Nanobody design against a TonB C-terminal domain

The target is a TonB C-terminal domain-containing protein from Candidatus Defluviicoccus seviourii.

Target sequence: MPRYPPAARRRGIEGKVVLDVLVSAEGQALSVEIARSSGSSLLDEAARETVGRWRFRPAMREEEVVQARATVPVQFSLIAHAP

Starting nanobody, numbered sequentially rather than by an antibody scheme: QVQLVESGGGLVQPGGSLRLSCAASGSNFRSNNMGWYRQAPGKQRELVAHITPGGIEIYADSVKGRFTISRDNAKNTVYLQMNSLKPEDTAVYYCNEAAADGAIVLFGDSGGDSSWGQGTQVTVSS

A model of the two together, with the target as the first chain:
């Protein structure tokens, strides 16, 4: 299971990474590129690693599964939303 | 405010199935920006499945092919269909909203707080 990077958590670093993921017809992340950096290499690399392990429902074209790109925004948050 | 109510948990034998529901209410509900998380005793809360407004479904590798996330926008409800359950799936399951822009949130805080409901217990007994 991927985790919030400990060094980033101790330093209070939060941010948003936008990833461009090439998703195979089998639902695997064939490549994960950083489309928009969070400004932190700790968060950027954690996001790349995390998203690379996820499984996606494959894209469909005329009822056939196809390889496709997906934009995946990921946000690192140290505090859950209050009521 | 959005209120989330998880239901559908229970005790089931290995190989069994359960369907979890997450009903959302409130003036700011974003029915298609939901994720399911789980937390086993002594472990950190982990993402199980996520569904975006565009219908992209994302699953943890440990549950792929066995779990299916879906939504019913008319009922403001998100579901998690769990098949072929294993003892290692035993946990409290929580639903939570994604960020307002649909971003998947990775939380650094492993504890419960007011943005999480009480969850629903799933126990897979061998």
């Amino acid at each position: 299971m991927p985790r919030y990077p400990p060094a980033a958590r101790r330093r209070g670093i939060e941010g948003k990474v936008v990833l461009d993921v090439l998703v195979s017809a089998e639902g695997q992340a064939l490549s994960v590129e950083i489309a928009r950096s969070s400004g932190s290499s700790l968060l950027d690399e954690a996001a790349r690693e995390t998203v690379g392990r996820w499984r996606f429902r494959p894209a469909m074209r005329e009822e056939e599964v196809v390889q496709a790109r997906a934009t995946v925004p990921v946000q690192f948050s140290l505090i859950a939303h209050a009521p | 405010q959005v209120q989330l109510v998880e239901s559908g948990g229970g005790l089931v034998q290995p190989g069994g199935s359960l369907r979890l529901s997450c009903a959302a209410s409130g003036s700011n509900f974003r029915s298609n920006n939901m994720g399911w998380y789980r937390q086993a005793p002594g472990k950190q809360r982990e993402l199980v499945a996520h569904i975006t407004p565009g219908g992209i479904e994302i699953y943890a590798d440990s549950v792929k092919g066995r779990f299916t996330i879906s939504r019913d926008n008319a009922k403001n409800t998100v579901y998690l269909q769990m098949n072929s359950l294993k003892p290692e799936d035993t946990a409290v399951y929580y639903c939570n909203e994604a960020a307002a822009d649909g971003a998947i949130v990775l939380f650094g805080d492993s504890g419960g707080d007011s943005s999480w409901g009480q969850g629903t217990q799933v126990t897979v007994s061998s």

All structures and binding outcomes here are computed predictions, not measurements.

The first candidate carries Ile104Trp and Asp109Asn in CDR3 and is a poorer predicted binder than the starting design, which remains the reference. Ile104 rests against target Trp54, with its backbone hydrogen bonded to target Pro73 and Gln75, while Asp109 only grazes target Leu78. The candidate has no reliable pose. A bulky indole at 104 may crowd the backbone pairing, though the two mutations are not tested separately.

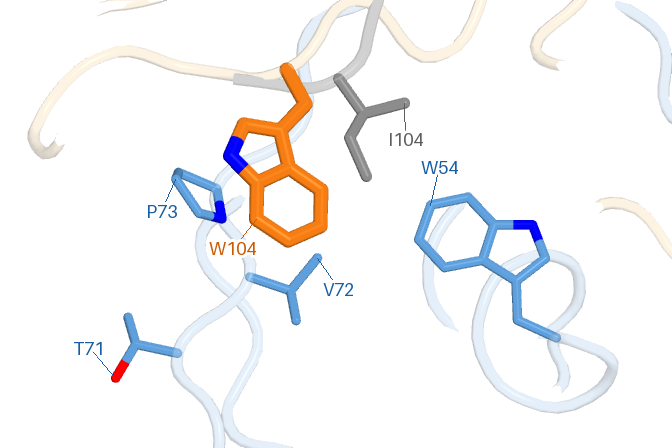
Ile104Trp near target Trp54, Val72 and Pro73, with the old side chain in gray, the new one in orange and target residues in blue. The close-ups each come from a single predicted structure, whose polar contacts are dashed; the description keeps to bonds found in a majority of the models.

Thr52Leu in CDR2, with Asp109Arg and Asp113His in CDR3, gives a better predicted binder and becomes the reference. Leu52 just reaches target Thr71, where threonine had no steady contact, and His113 stays clear of the target, as aspartate did. Arg109 lies against target Ile79, plausibly through its long aliphatic stem. Shedding negative charge could also suit this arginine-rich target.

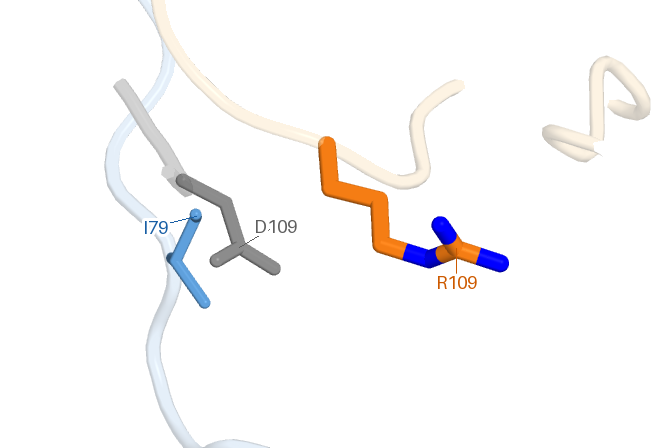
Asp109Arg beside target Ile79, with the earlier binder superimposed on the new pose.

Pairing Leu52Val with Ile56Asn in CDR2 makes a poorer predicted binder. The shorter valine no longer reaches target Thr71. Ile56 sits against target Phe56 and Ala70, whereas the polar asparagine only brushes Ala70, so lost hydrophobic contact is a likely cause.

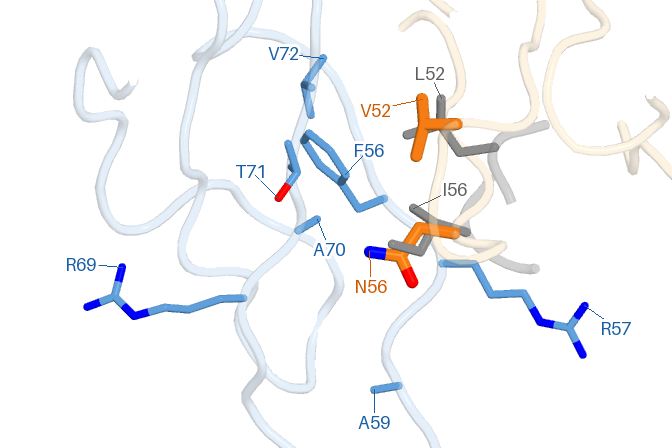
Ile56Asn and Leu52Val near target Phe56, Ala70 and Thr71.

With Glu57Phe, Ala99Asn and Phe107Met, the candidate is a far poorer predicted binder, and its placement on the target is uncertain. Glu57 in CDR2 forms a salt bridge and a backbone hydrogen bond with target Arg57, and phenylalanine cannot replace that charge. In CDR3, Phe107 contacts target Pro2, Arg3, Tyr4 and Phe76, while Ala99 only skims target Gln75. The mutations' separate effects are unknown.

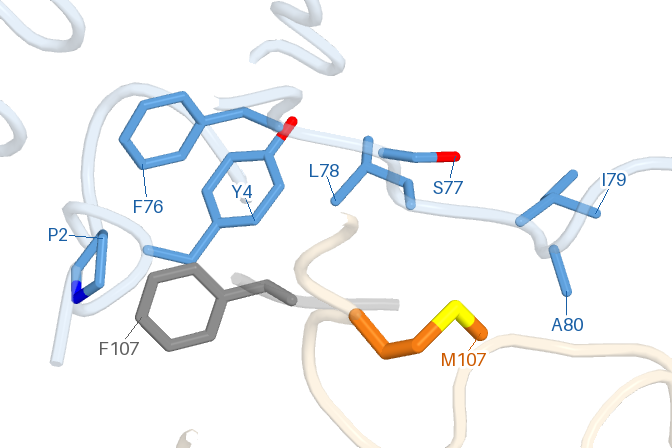
Phe107Met near target Pro2, Tyr4 and Phe76.

Tyr59Phe in CDR2 and Ala103Asn in CDR3 yield a poorer predicted binder. Phe59 keeps the backbone hydrogen bond to target Arg55. Asn103 keeps alanine's contacts with target Pro73 and Val74, reaches target Lys16 and hydrogen bonds to target Gln75. The interface gains contacts, so these do not explain the result.

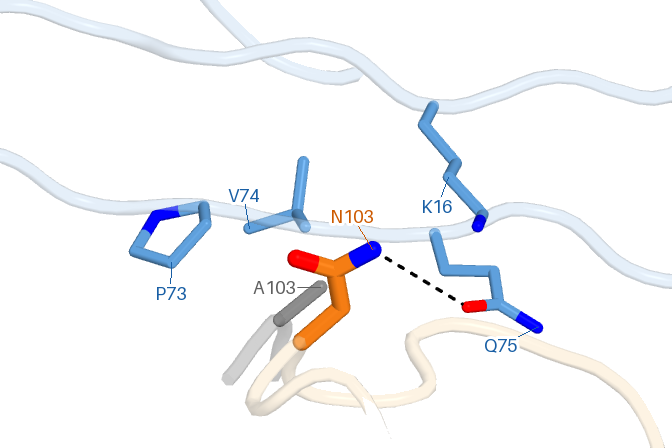
Ala103Asn among target Lys16, Pro73, Val74 and Gln75.

Tyr59Phe combined with Leu106Thr is a poorer predicted binder. Position 59 again holds its backbone bond. Leu106, in CDR3, fills a largely hydrophobic patch of target Thr50, Trp54, Val74 and Phe76. Threonine keeps only Phe76 of these and instead meets target Met1 and Pro2, adding hydrogen bonds to the backbone of target Pro2 and Ser77. The new polar bonds apparently do not make up for the vacated patch.

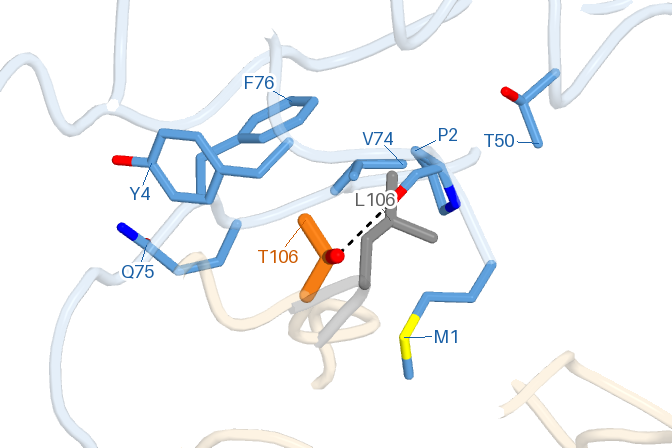
Leu106Thr near target Met1, Pro2, Thr50, Val74 and Phe76.

The candidate with Leu106Met, Gly108Met and Arg109Met is a poorer predicted binder. Met106 reproduces leucine's contacts. Gly108 lightly touches target Ser77 and Ile79, but Met108 touches only Ser77, and Met109 trades arginine's hold on target Ile79 for a glancing contact with target Arg9. The loss may come from Ile79, or from methionine's greater flexibility at 106.

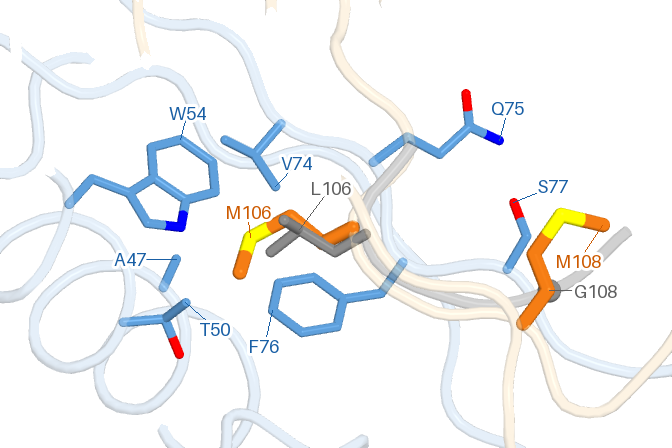
Leu106Met and Gly108Met near target Thr50, Trp54, Val74, Phe76 and Ser77.

Leu52Phe and Phe107Trp produce a far poorer predicted binder, with no dependable pose. Both enlarge a side chain, one beside target Thr71 and the other between the target's N-terminal residues and its Phe76. Crowding at either site is plausible.

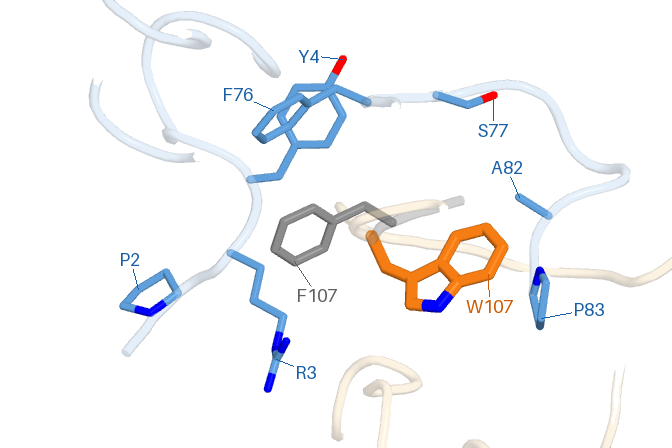
Phe107Trp near target Pro2, Arg3, Tyr4 and Phe76.

Glu57Asp, Leu106Val and Gly108Ala together make a far poorer predicted binder that cannot be placed with confidence. Aspartate keeps the charge but may be too short to pair well with target Arg57, and valine may underfill the patch around target Val74 and Phe76. Alanine also restricts the backbone angles open to Gly108.

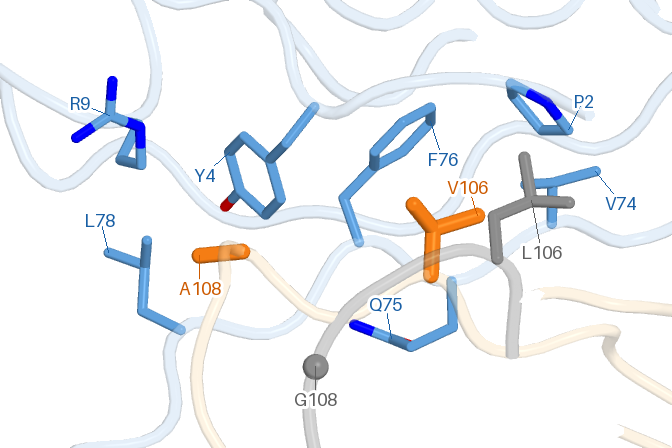
Leu106Val and Gly108Ala near target Tyr4, Val74, Phe76 and Leu78.

Introducing Gly54Ala, Asp101Asn and Leu106Tyr results in a poorer predicted binder. Position 54 of CDR2 has no steady contact either way. Neutral Asn101 loses the CDR3 salt bridge to target Lys16, and Tyr106 leaves the hydrophobic patch and its backbone bond to target Gln75, just skimming target Ser77. The pose shifts, drawing binder Phe107 off target Pro2 and Arg3. Tyrosine is probably too large to sit where leucine does.

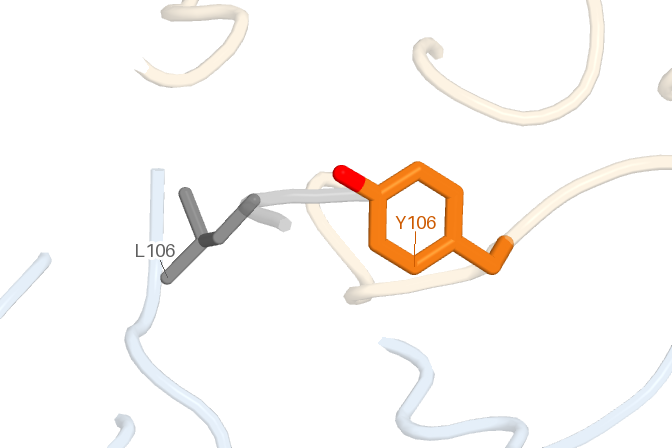
Leu106Tyr, with the earlier binder superimposed on the new pose and no target residue near enough to draw.

Ala99Ser, Ile104Leu and Gly108Leu give a poorer predicted binder. Ser99 loses a faint contact with target Gln75. Leu104 keeps target Trp54 and the backbone bonds while adding target Val74, Leu108 meets target Ala80, and binder Arg109 gains target Leu78. The contacts offer no clear reason for the decline.

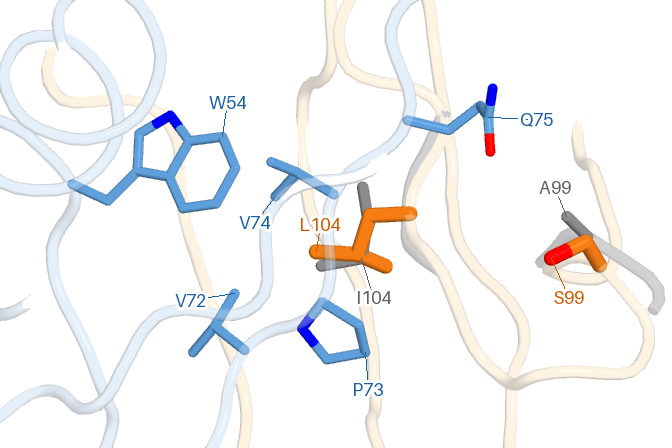
Ile104Leu and Ala99Ser near target Trp54, Pro73, Val74 and Gln75.

The combination of Ala99Tyr, Phe107Ile and Arg109Met is a far poorer predicted binder and has no trustworthy pose. It places a large ring near target Gln75, a branched side chain beside target Phe76, and methionine where arginine meets target Ile79. Any of these could disturb how CDR3 lies along the target strand.

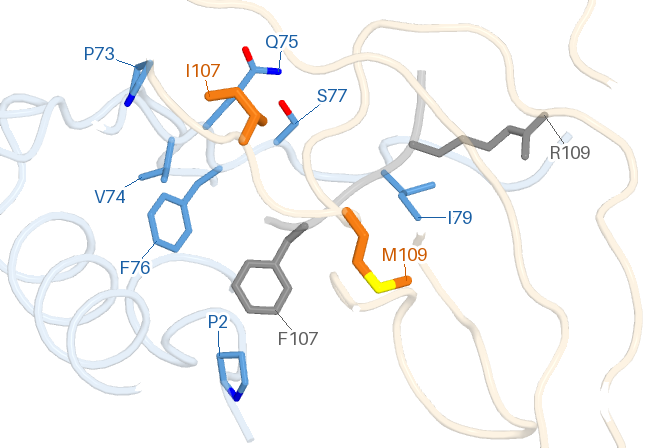
Phe107Ile and Arg109Met near target Pro2, Phe76, Ser77 and Ile79, with the candidate superimposed on the reference pose.

Mutating CDR3 with Ala103Asp, Ile104Phe and Leu106Gly makes a far poorer predicted binder, whose position is left unresolved. Glycine has no side chain to fill the hydrophobic patch. Phenylalanine adds bulk beside target Trp54, and aspartate brings a charge next to nonpolar target Pro73 and Val74, so each is a possible liability.

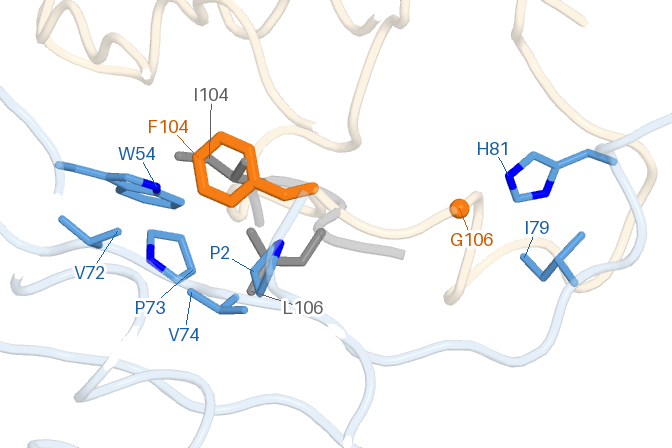
Ile104Phe and Leu106Gly near target Trp54, Pro73 and Val74.

Ile56Asn, Glu57Asp and Leu106Gln add up to a far poorer predicted binder, for which no convincing pose emerges. Polar amides replace the hydrophobic side chains facing target Phe56 and Phe76, and the acid that pairs with target Arg57 is shortened. This probably weakens the CDR2 and CDR3 contacts at once.

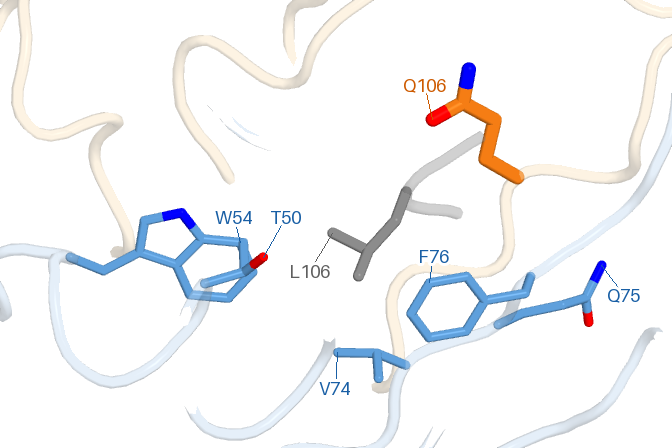
Leu106Gln near target Thr50, Trp54, Val74 and Phe76, with the candidate superimposed on the reference pose.

With Asp101Glu, Gly108Ala and Arg109Thr, the nanobody is a poorer predicted binder. Glu101 retains the charge but loses the salt bridge, only grazing target Lys16. Ala108 has no steady contact, and the short Thr109 just brushes target Arg9 and Ile79. Binder Leu52 gains target Val72, but that seems not to offset the looser CDR3.

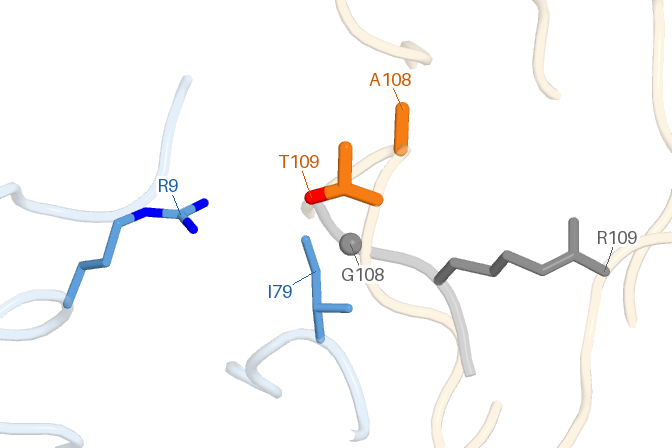
Arg109Thr and Gly108Ala near target Arg9 and Ile79, with the earlier binder superimposed on the new pose.

Leu52Val, Asp101Pro and Arg109Gln make a far poorer predicted binder that lacks a credible pose. Proline removes the charge facing target Lys16, along with a backbone NH, and constrains the loop. The other mutations shorten side chains that reach target Thr71 and Ile79, and may add to the loss.

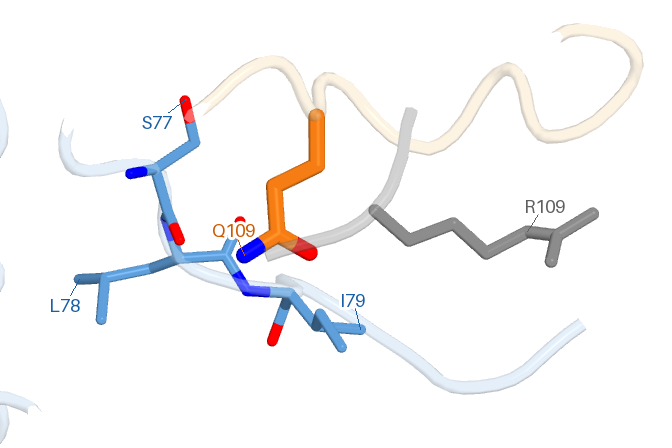
Arg109Gln near target Ser77, Leu78 and Ile79, with the candidate superimposed on the reference pose.

The candidate carrying Ala103Gly and Phe107Pro is a far better predicted binder and becomes the reference. Both positions contact the target less: Gly103 skims target Pro73, Val74 and Gln75, and Pro107 grazes target Tyr4 and Ser77. The pose shifts, however, and the backbone bond to target Ser77 passes from binder position 107 to Leu106. Binder Asp101 exchanges its salt bridge with target Lys16 for a hydrogen bond involving the backbone, and binder His113 meets target His81. Glycine's freedom, proline's rigidity or both may let CDR3 pair more neatly with the target strand.

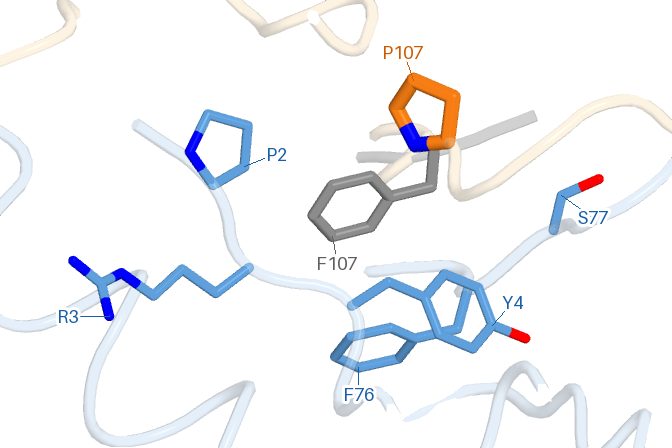
Phe107Pro near target Pro2, Arg3, Tyr4, Phe76 and Ser77.

Asn28Ile in CDR1, with Leu106Ile and Pro107Phe, gives a better predicted binder and takes over as the reference. Position 28 has no steady contact before or after. Ile106 gives up target Trp54 but adds target Arg3 and Tyr4, keeping target Thr50, Val74, Phe76 and the backbone bonds. Its beta branching may suit the strand pairing. The restored Phe107 touches the target as lightly as proline did, which suggests that the new arrangement does not need proline. Binder His113 loses its contact with target His81.

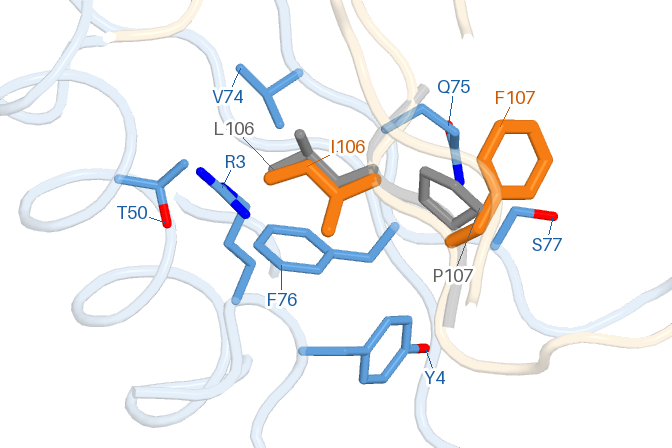
Leu106Ile and Pro107Phe near target Arg3, Tyr4, Thr50, Val74 and Phe76.

This design is the best overall and a far better predicted binder than the start, with a confidently modelled interface. It carries Asn28Ile, Thr52Leu, Ala103Gly, Leu106Ile, Asp109Arg and Asp113His, none of which is tested alone.

Final sequence: QVQLVESGGGLVQPGGSLRLSCAASGSIFRSNNMGWYRQAPGKQRELVAHILPGGIEIYADSVKGRFTISRDNAKNTVYLQMNSLKPEDTAVYYCNEAAADGGIVIFGRSGGHSSWGQGTQVTVSS

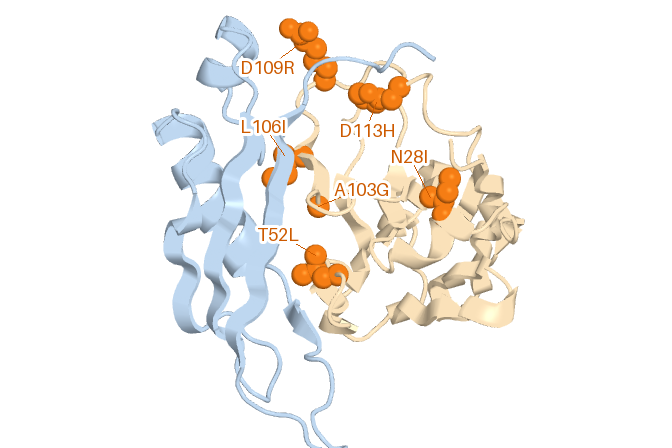
The final complex, with the target in pale blue, the binder in pale orange and side chains that differ from the start as orange spheres.

The predictions favor a binder that pairs its backbone with this target's strands in two places. In CDR3, positions 104, 106 and 108 bond to target Pro73, Gln75 and Ser77. The preferred side chains are isoleucine at 104, against target Trp54, and isoleucine or leucine at 106, against target Thr50, Val74 and Phe76. Glycine at 103 and 108 and aspartate at 101 accompany the best results, and Arg109 and His113 extend the interface over target Leu78, Ile79 and Ala80.

In CDR2, Glu57 and Tyr59 bond to the backbone of target Arg57 and Arg55. Binder Ile56 covers target Ala70, and binder Ile58 and framework Leu47 meet target Trp54, although the last two are never varied. Acidic side chains complement the target's arginines, with binder Glu57 facing Arg57 and the unvaried framework residues Asp61 and Glu46 facing Arg55 and Arg3.

The predictions disfavor candidates with aromatic residues at 104 or 106, small or polar residues at 106, asparagine at 56, a side chain at 108, or replacements for Glu57, Asp101 or Arg109. Because the mutations come in groups, these are trends, and extra contacts alone do not reliably make a better predicted binder.